# Mutations in a minibinder against a Streptomyces MerR family transcriptional regulator

Target sequence: MEELAEVAGITVRTVRFYRERKLIPPPRREGRIAWYDDTHLARLHTIAALLERGHTLSGIAELAEAFDHGRDVAELLGLGAPSEEVPVRLSPEELADRFGGQATPENLAAALDLGYLGTDGGEIVHISRRLLDTSAALVREGIPLADVLAAAKQVRSHADALAELFTELVLAQPGRTTEDLQRLRPLAKSVVEAEVSMALDRWLQRQR

Starting binder sequence: MSRRERIREKLEEAREFYAEEKKYHAEALEHGRFKDEEDRRESERAVRRKARAVSFLEEALRGVEREEARQ

Here is the predicted structure of the unmutated complex.
Amino acid sequence: MEELAEVAGITVRTVRFYRERKLIPPPRREGRIAWYDDTHLARLHTIAALLERGHTLSGIAELAEAFDHGRDVAELLGLGAPSEEVPVRLSPEELADRFGGQATPENLAAALDLGYLGTDGGEIVHISRRLLDTSAALVREGIPLADVLAAAKQVRSHADALAELFTELVLAQPGRTTEDLQRLRPLAKSVVEAEVSMALDRWLQRQR
Amino acid sequence: MSRRERIREKLEEAREFYAEEKKYHAEALEHGRFKDEEDRRESERAVRRKARAVSFLEEALRGVEREEARQ
Repeated sequence: MEELAEVAGITVRTVRFYRERKLIPPPRREGRIAWYDDTHLARLHTIAALLERGHTLSGIAELAEAFDHGRDVAELLGLGAPSEEVPVRLSPEELADRFGGQATPENLAAALDLGYLGTDGGEIVHISRRLLDTSAALVREGIPLADVLAAAKQVRSHADALAELFTELVLAQPGRTTEDLQRLRPLAKSVVEAEVSMALDRWLQRQR
Repeated sequence: MSRRERIREKLEEAREFYAEEKKYHAEALEHGRFKDEEDRRESERAVRRKARAVSFLEEALRGVEREEARQ
């Protein structure tokens, strides 16, 4: 158990806690010796990824039960490759330093609801370092954090629609898989970035 | 599931992690199970991080409750 926890980057207590909740399978035993393997490590990485995306341990346990019955857990959750976003562990003090008095209870609730903030092993995590840095930069420019978060909710809605469009475009082709979707992701991102840039240009031209 | 219910579920989980971490730290300290001083300090830091996560989620839940009370 100690070796598994060290490789997974979590405490032995967290591994034991997950085992007690049946989130990981029991070890293989030879007499009194318990053996953990790469299957256990893969499960711990999956749990961490789901927690980072805002799922709860109760929800993860329900999905683990479905997985044990031969269901594709990654497909059920819409997970493919690991996220490209780099998460950040945060203390309340670090949030206060970045956002000052704008880390209000209401703004914390909004960030949790968006899934920008979450928990991993009972600790606070922001899902994306670049979104954290960008949000802080907008607040430093004088945009209230409440307005940044409200705008983020609207951006999420547009991003969801764009993801659906890209997914339909790629998967409509015979023989295409979610692996193709992941490989072609940079093209979709390039199109979206260019279109947003040009939309801002059009707005500025209209001001003249 | 409502935003309040989602935050409450996260809070309940965070409280369980905090309780487990405190229990481990207290037992390890009592029985001399830390390898060295750095091991002890890391365990203490883990307890503090989990305590702060509980407080953070409690504050966020109060924010939801205040918004609902205004409506």

The binder sets two helices against the regulator. Binder I7, F56, L57 and A60 cover a hydrophobic patch that includes target L108, A109, L112 and I124, and binder A53 lies against target E123 and I124. Around this patch, basic binder residues form salt bridges with target E93, E106, D113 and E123.

All structures and binding effects described here are predictions, and none has been measured.

## K50->Y/A53->S

This design is predicted to bind far more weakly than the starting baseline. In the baseline, binder K50 pairs with target E123, and A53 fits against target E123 and I124. Tyrosine removes the charge and serine adds a hydroxyl to a partly nonpolar contact. Either could be costly, but the mutant cannot be placed reliably on the target.

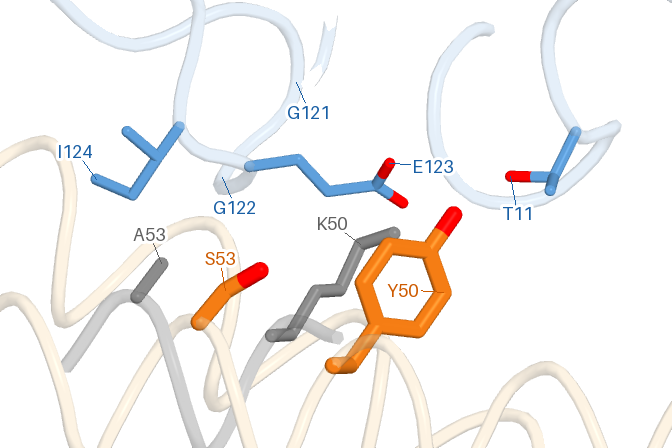
A53->S and K50->Y overlaid on the baseline pose near target E123 and I124, with old side chains gray, new ones orange and target residues blue. Dashes in these pictures mark polar contacts in a single prediction; the discussion ignores those that don't recur across predictions.

## R3->E/A53->L

The pair ranks far lower than the baseline and yields no dependable binding geometry. Binder R3 originally touches target D113, which glutamate may repel. Leucine at binder position 53 probably needs more room than target E123 and I124 allow, although the two effects cannot be separated.

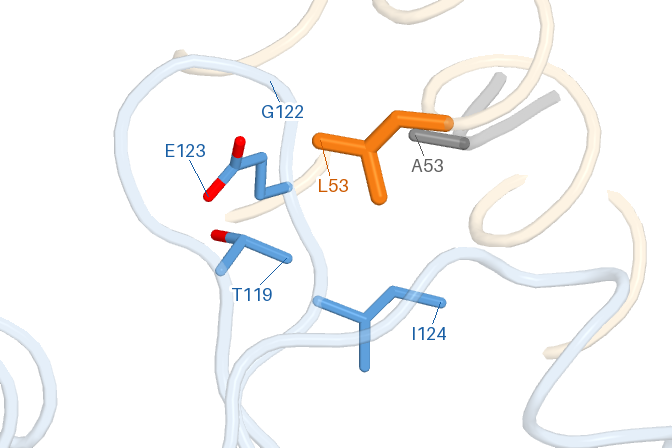
A53->L beside target T119, G122, E123 and I124.

## V54->I/R66->E

Predicted binding is essentially unchanged, and the baseline stays. Neither side chain at binder position 54 keeps contact with the target. Binder R66->E replaces a salt bridge to target E106 with neighbouring negative charges. The binder also shifts, so that its L57 reaches target T119 and its I7 leaves target A109. The bridge appears dispensable in this setting.

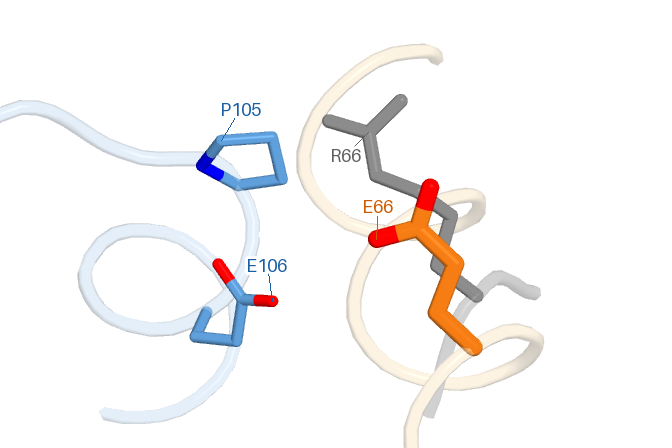
R66->E beside target P105 and E106.

## E16->D/E67->R

This design is expected to be a weaker binder than the baseline. Binder E16 has no lasting target contact, while binder E67 rests against target E106. Arginine might seem a better partner for that acid, but the mutant's placement is uncertain and the contacts do not explain the loss.

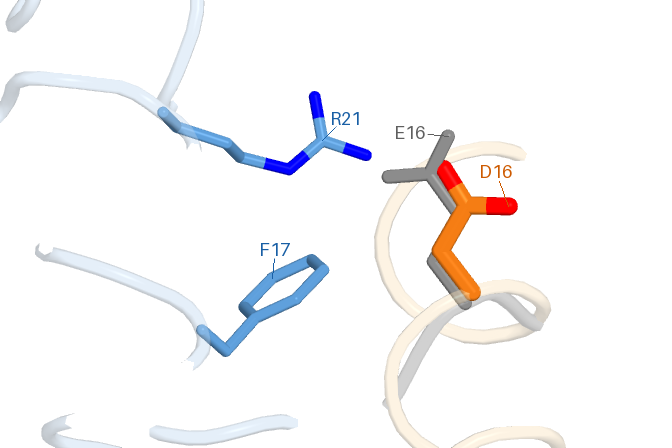
E16->D overlaid on the baseline pose, with target F17 and R21.

## L57->N/E59->M

Together these mutations are predicted to diminish binding greatly. In the baseline, binder L57 meets target L112, and binder E59 lies along target P105 and L108. No reliable complex emerges for the mutant. Methionine should suit its nonpolar neighbours, so the likelier cause is a polar asparagine facing target L112.

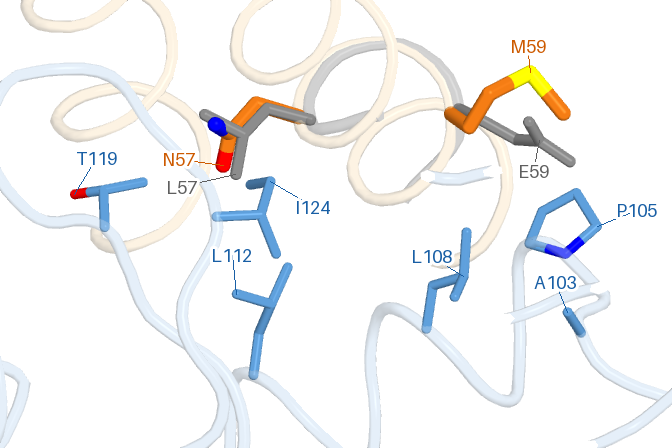
E59->M and L57->N overlaid on the baseline pose near target P105, L108, L112 and I124.

## R3->A/Y24->W

This design is predicted to bind more tightly and becomes the baseline. Binder A3 retains the contact with target D113. Whereas binder Y24 has no consistent partner, W24 lies against target V12, R13 and R16, and its broad ring plausibly suits the flat arginine groups.

The binder shifts, bringing its F17 onto target R21 but also placing like charges together: binder E20 near target E20, and binder R49 near target R13. The added packing may outweigh these repulsions, though neither mutation is tested alone.

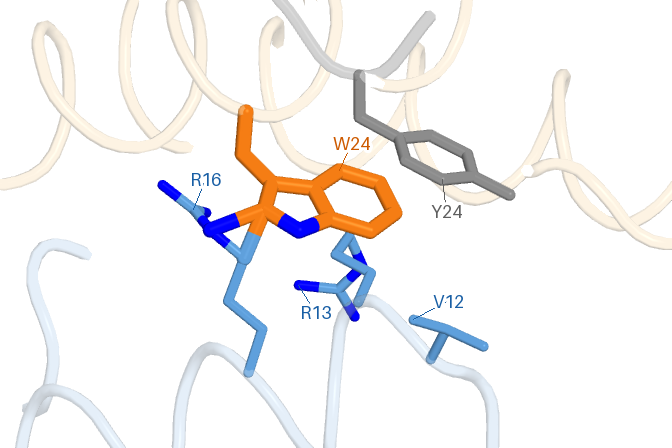
Y24->W with target V12, R13 and R16.

## R52->E/E59->M

The combination is predicted to boost binding, and both mutations are carried forward. Binder E59 touches only target L108 in this baseline, whereas M59 covers target P105 as well, matching a nonpolar side chain to a nonpolar surface. Binder R52->E keeps contact with target P92 but gives up the salt bridge to target E93.

Elsewhere, binder F17 loses contact with target F17 and R21, and the two chains' E20 residues separate. The gain could reflect the methionine packing, this relief of repulsion, or both.

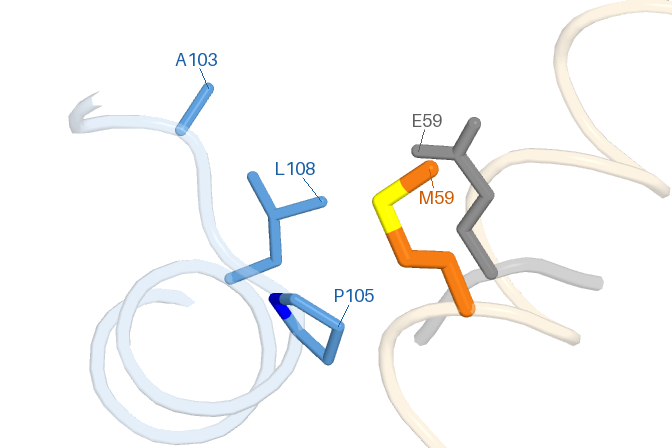
E59->M with target A103, P105 and L108.

## R6->M/A60->L

The result is a far poorer predicted binder than the baseline. Binder M6 touches target L112 and D113 but cannot form arginine's salt bridge to the latter. Binder A60 sits against target L108 and A109, whereas L60 meets target P105 and L108.

The binder moves, its I7 losing target A109 and L112 and its L57 also losing target L112. The larger residue at position 60 may lever the helices off the patch, with the missing bridge adding to the cost.

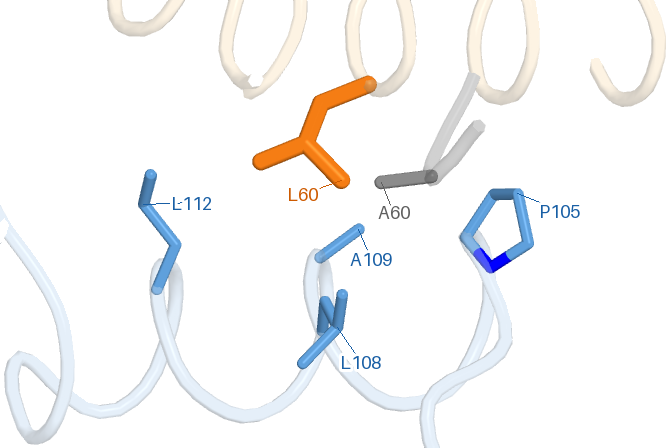
A60->L among target P105, L108, A109 and L112.

## W24->H/R66->E

This design ranks lower than the baseline. Binder W24 has no persistent target contact in the current baseline, and H24 has none either. Binder E66 again puts a negative charge beside target E106 in place of a salt bridge. Because that exchange is tolerated alongside V54->I, losing tryptophan may matter here, but the contacts do not show how.

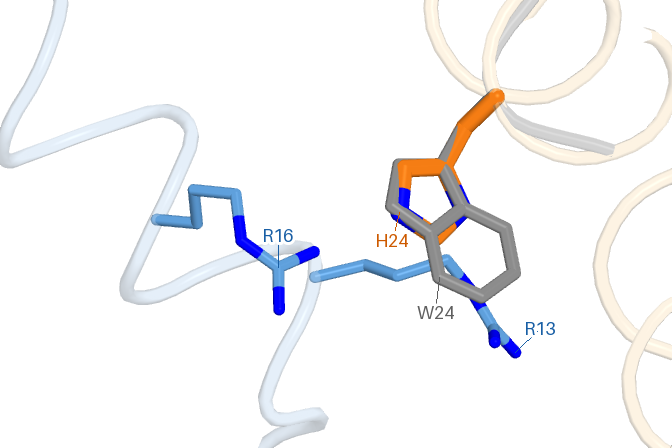
W24->H near target R13 and R16, with the baseline binder overlaid on the new pose.

## R49->K/A60->F

Binding is predicted to be much weaker, and the model finds no trustworthy arrangement. Lysine keeps the charge with which binder R49 engages target E123, though with less reach. Phenylalanine puts a large ring where binder A60 fits against target L108 and A109. As with leucine there, crowding is a reasonable explanation.

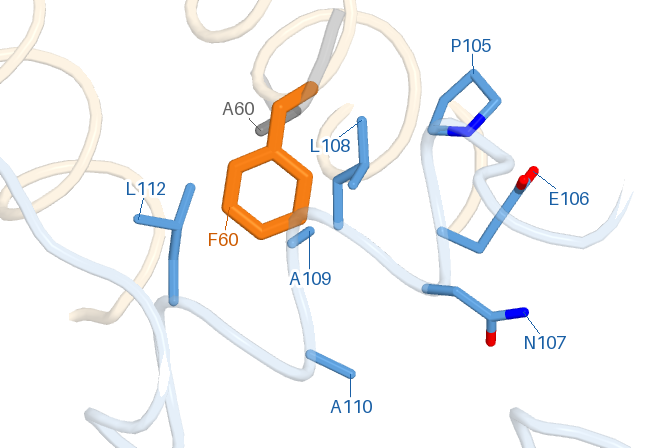
A60->F overlaid on the baseline pose near target P105, L108, A109 and L112.

## A46->E/K50->I

These mutations are predicted to diminish binding sharply. In the baseline, binder A46 grazes target E123 and binder K50 forms a salt bridge with it. The mutant's position is unresolved, but removing a positive charge and adding a negative one probably makes this face repel target E123.

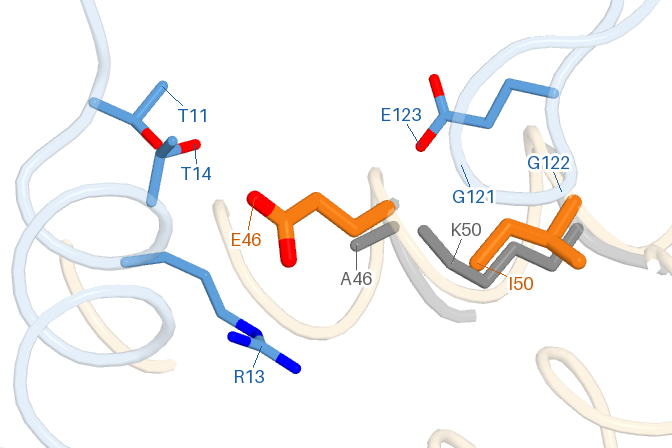
K50->I and A46->E overlaid on the baseline pose near target R13, G122 and E123.

## R49->F/K50->R

The design ranks far lower than the baseline, with no well-defined complex. Binder R49 and K50 both pair with target E123 before the change. Phenylalanine cannot make such a bridge, and arginine may not reproduce lysine's fit. Simply keeping a positive charge at binder position 50 appears insufficient.

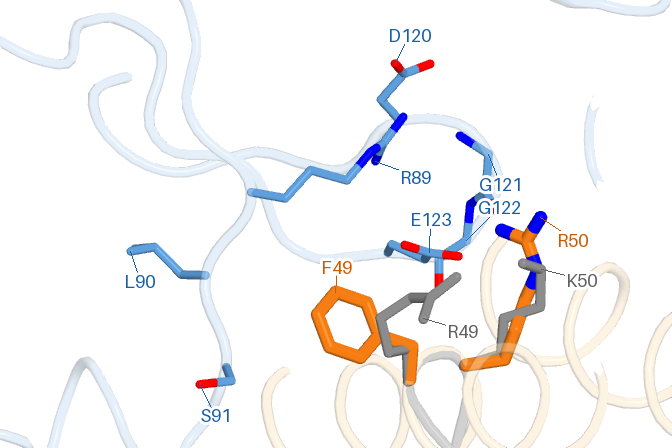
K50->R and R49->F overlaid on the baseline pose near target D120, G121, G122 and E123.

## A28->D/F56->L

This design is expected to be a stronger binder and replaces the baseline. Binder A28 has no stable partner, while D28 forms a salt bridge with target R16. Binder L56 keeps phenylalanine's contacts with target L95, L108 and I124 but no longer reaches target L117. Binder K50 also gains packing against target E123. The new charge pair and a more compact hydrophobic residue may both contribute.

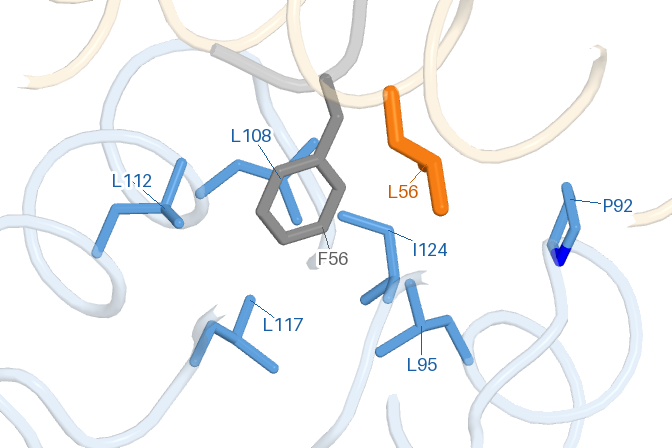
F56->L among target L95, L108, L117 and I124.

## K35->P/M59->A

The pair ranks about level with the baseline and is not retained. Binder position 35 lies in a loop and holds no regular target contact with either residue. Binder M59 covers target T104, P105 and L108, while A59 only brushes the last two. Extensive packing at this position therefore seems optional.

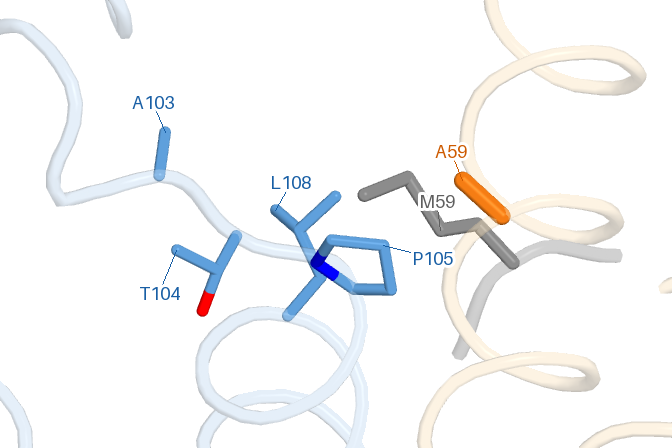
M59->A with target A103, T104, P105 and L108.

## K50->L/G63->D

This design is a much poorer predicted binder than the baseline, and its placement is unreliable. Binder K50 bridges target E20 and E123 in the baseline, which leucine cannot do. Binder G63 lightly contacts target P105, E106 and A109, so aspartate would add bulk and negative charge near an acid. Either change could account for the loss.

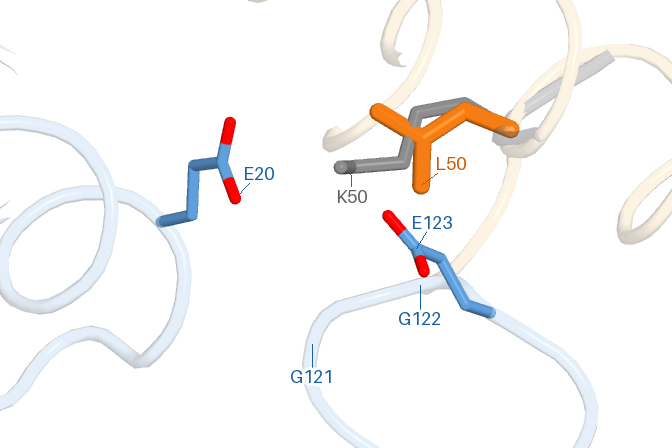
K50->L overlaid on the baseline pose near target E20, G121, G122 and E123.

## Final design

The best design carries R3->A/Y24->W/A28->D/R52->E/F56->L/E59->M. It ranks far higher than the starting binder, and its interface is modelled with confidence.

Final binder sequence: MSARERIREKLEEAREFYAEEKKWHAEDLEHGRFKDEEDRRESERAVRRKAEAVSLLEMALRGVEREEARQ

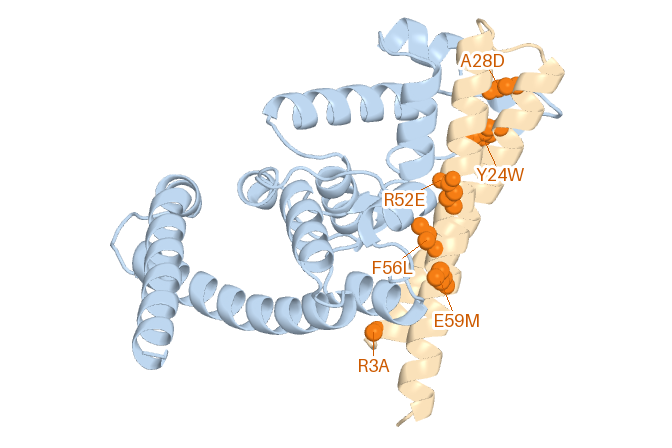
The final complex, with the target pale blue, the binder pale orange and side chains that differ from the start as orange spheres.

## What the target wants from a binder

The predictions favor hydrophobic coverage of target L95, L108, A109, L112 and I124 by binder I7, L56 and L57, with small alanines at binder positions 53 and 60. Around this core they favor complementary charges: binder R49 and K50 at target E123, binder R6 at target D113, and binder D28 at target R16. In the final model, binder W24 adds aromatic packing against target R16 and E20. Binder positions 52, 59 and 66 appear more tolerant.

Because the mutations come in pairs, individual roles remain inferences. With that limit, the predictions argue against bulk at binder positions 53 and 60, a polar residue at 57, acids at 46 and 63, and replacement of R49 or K50.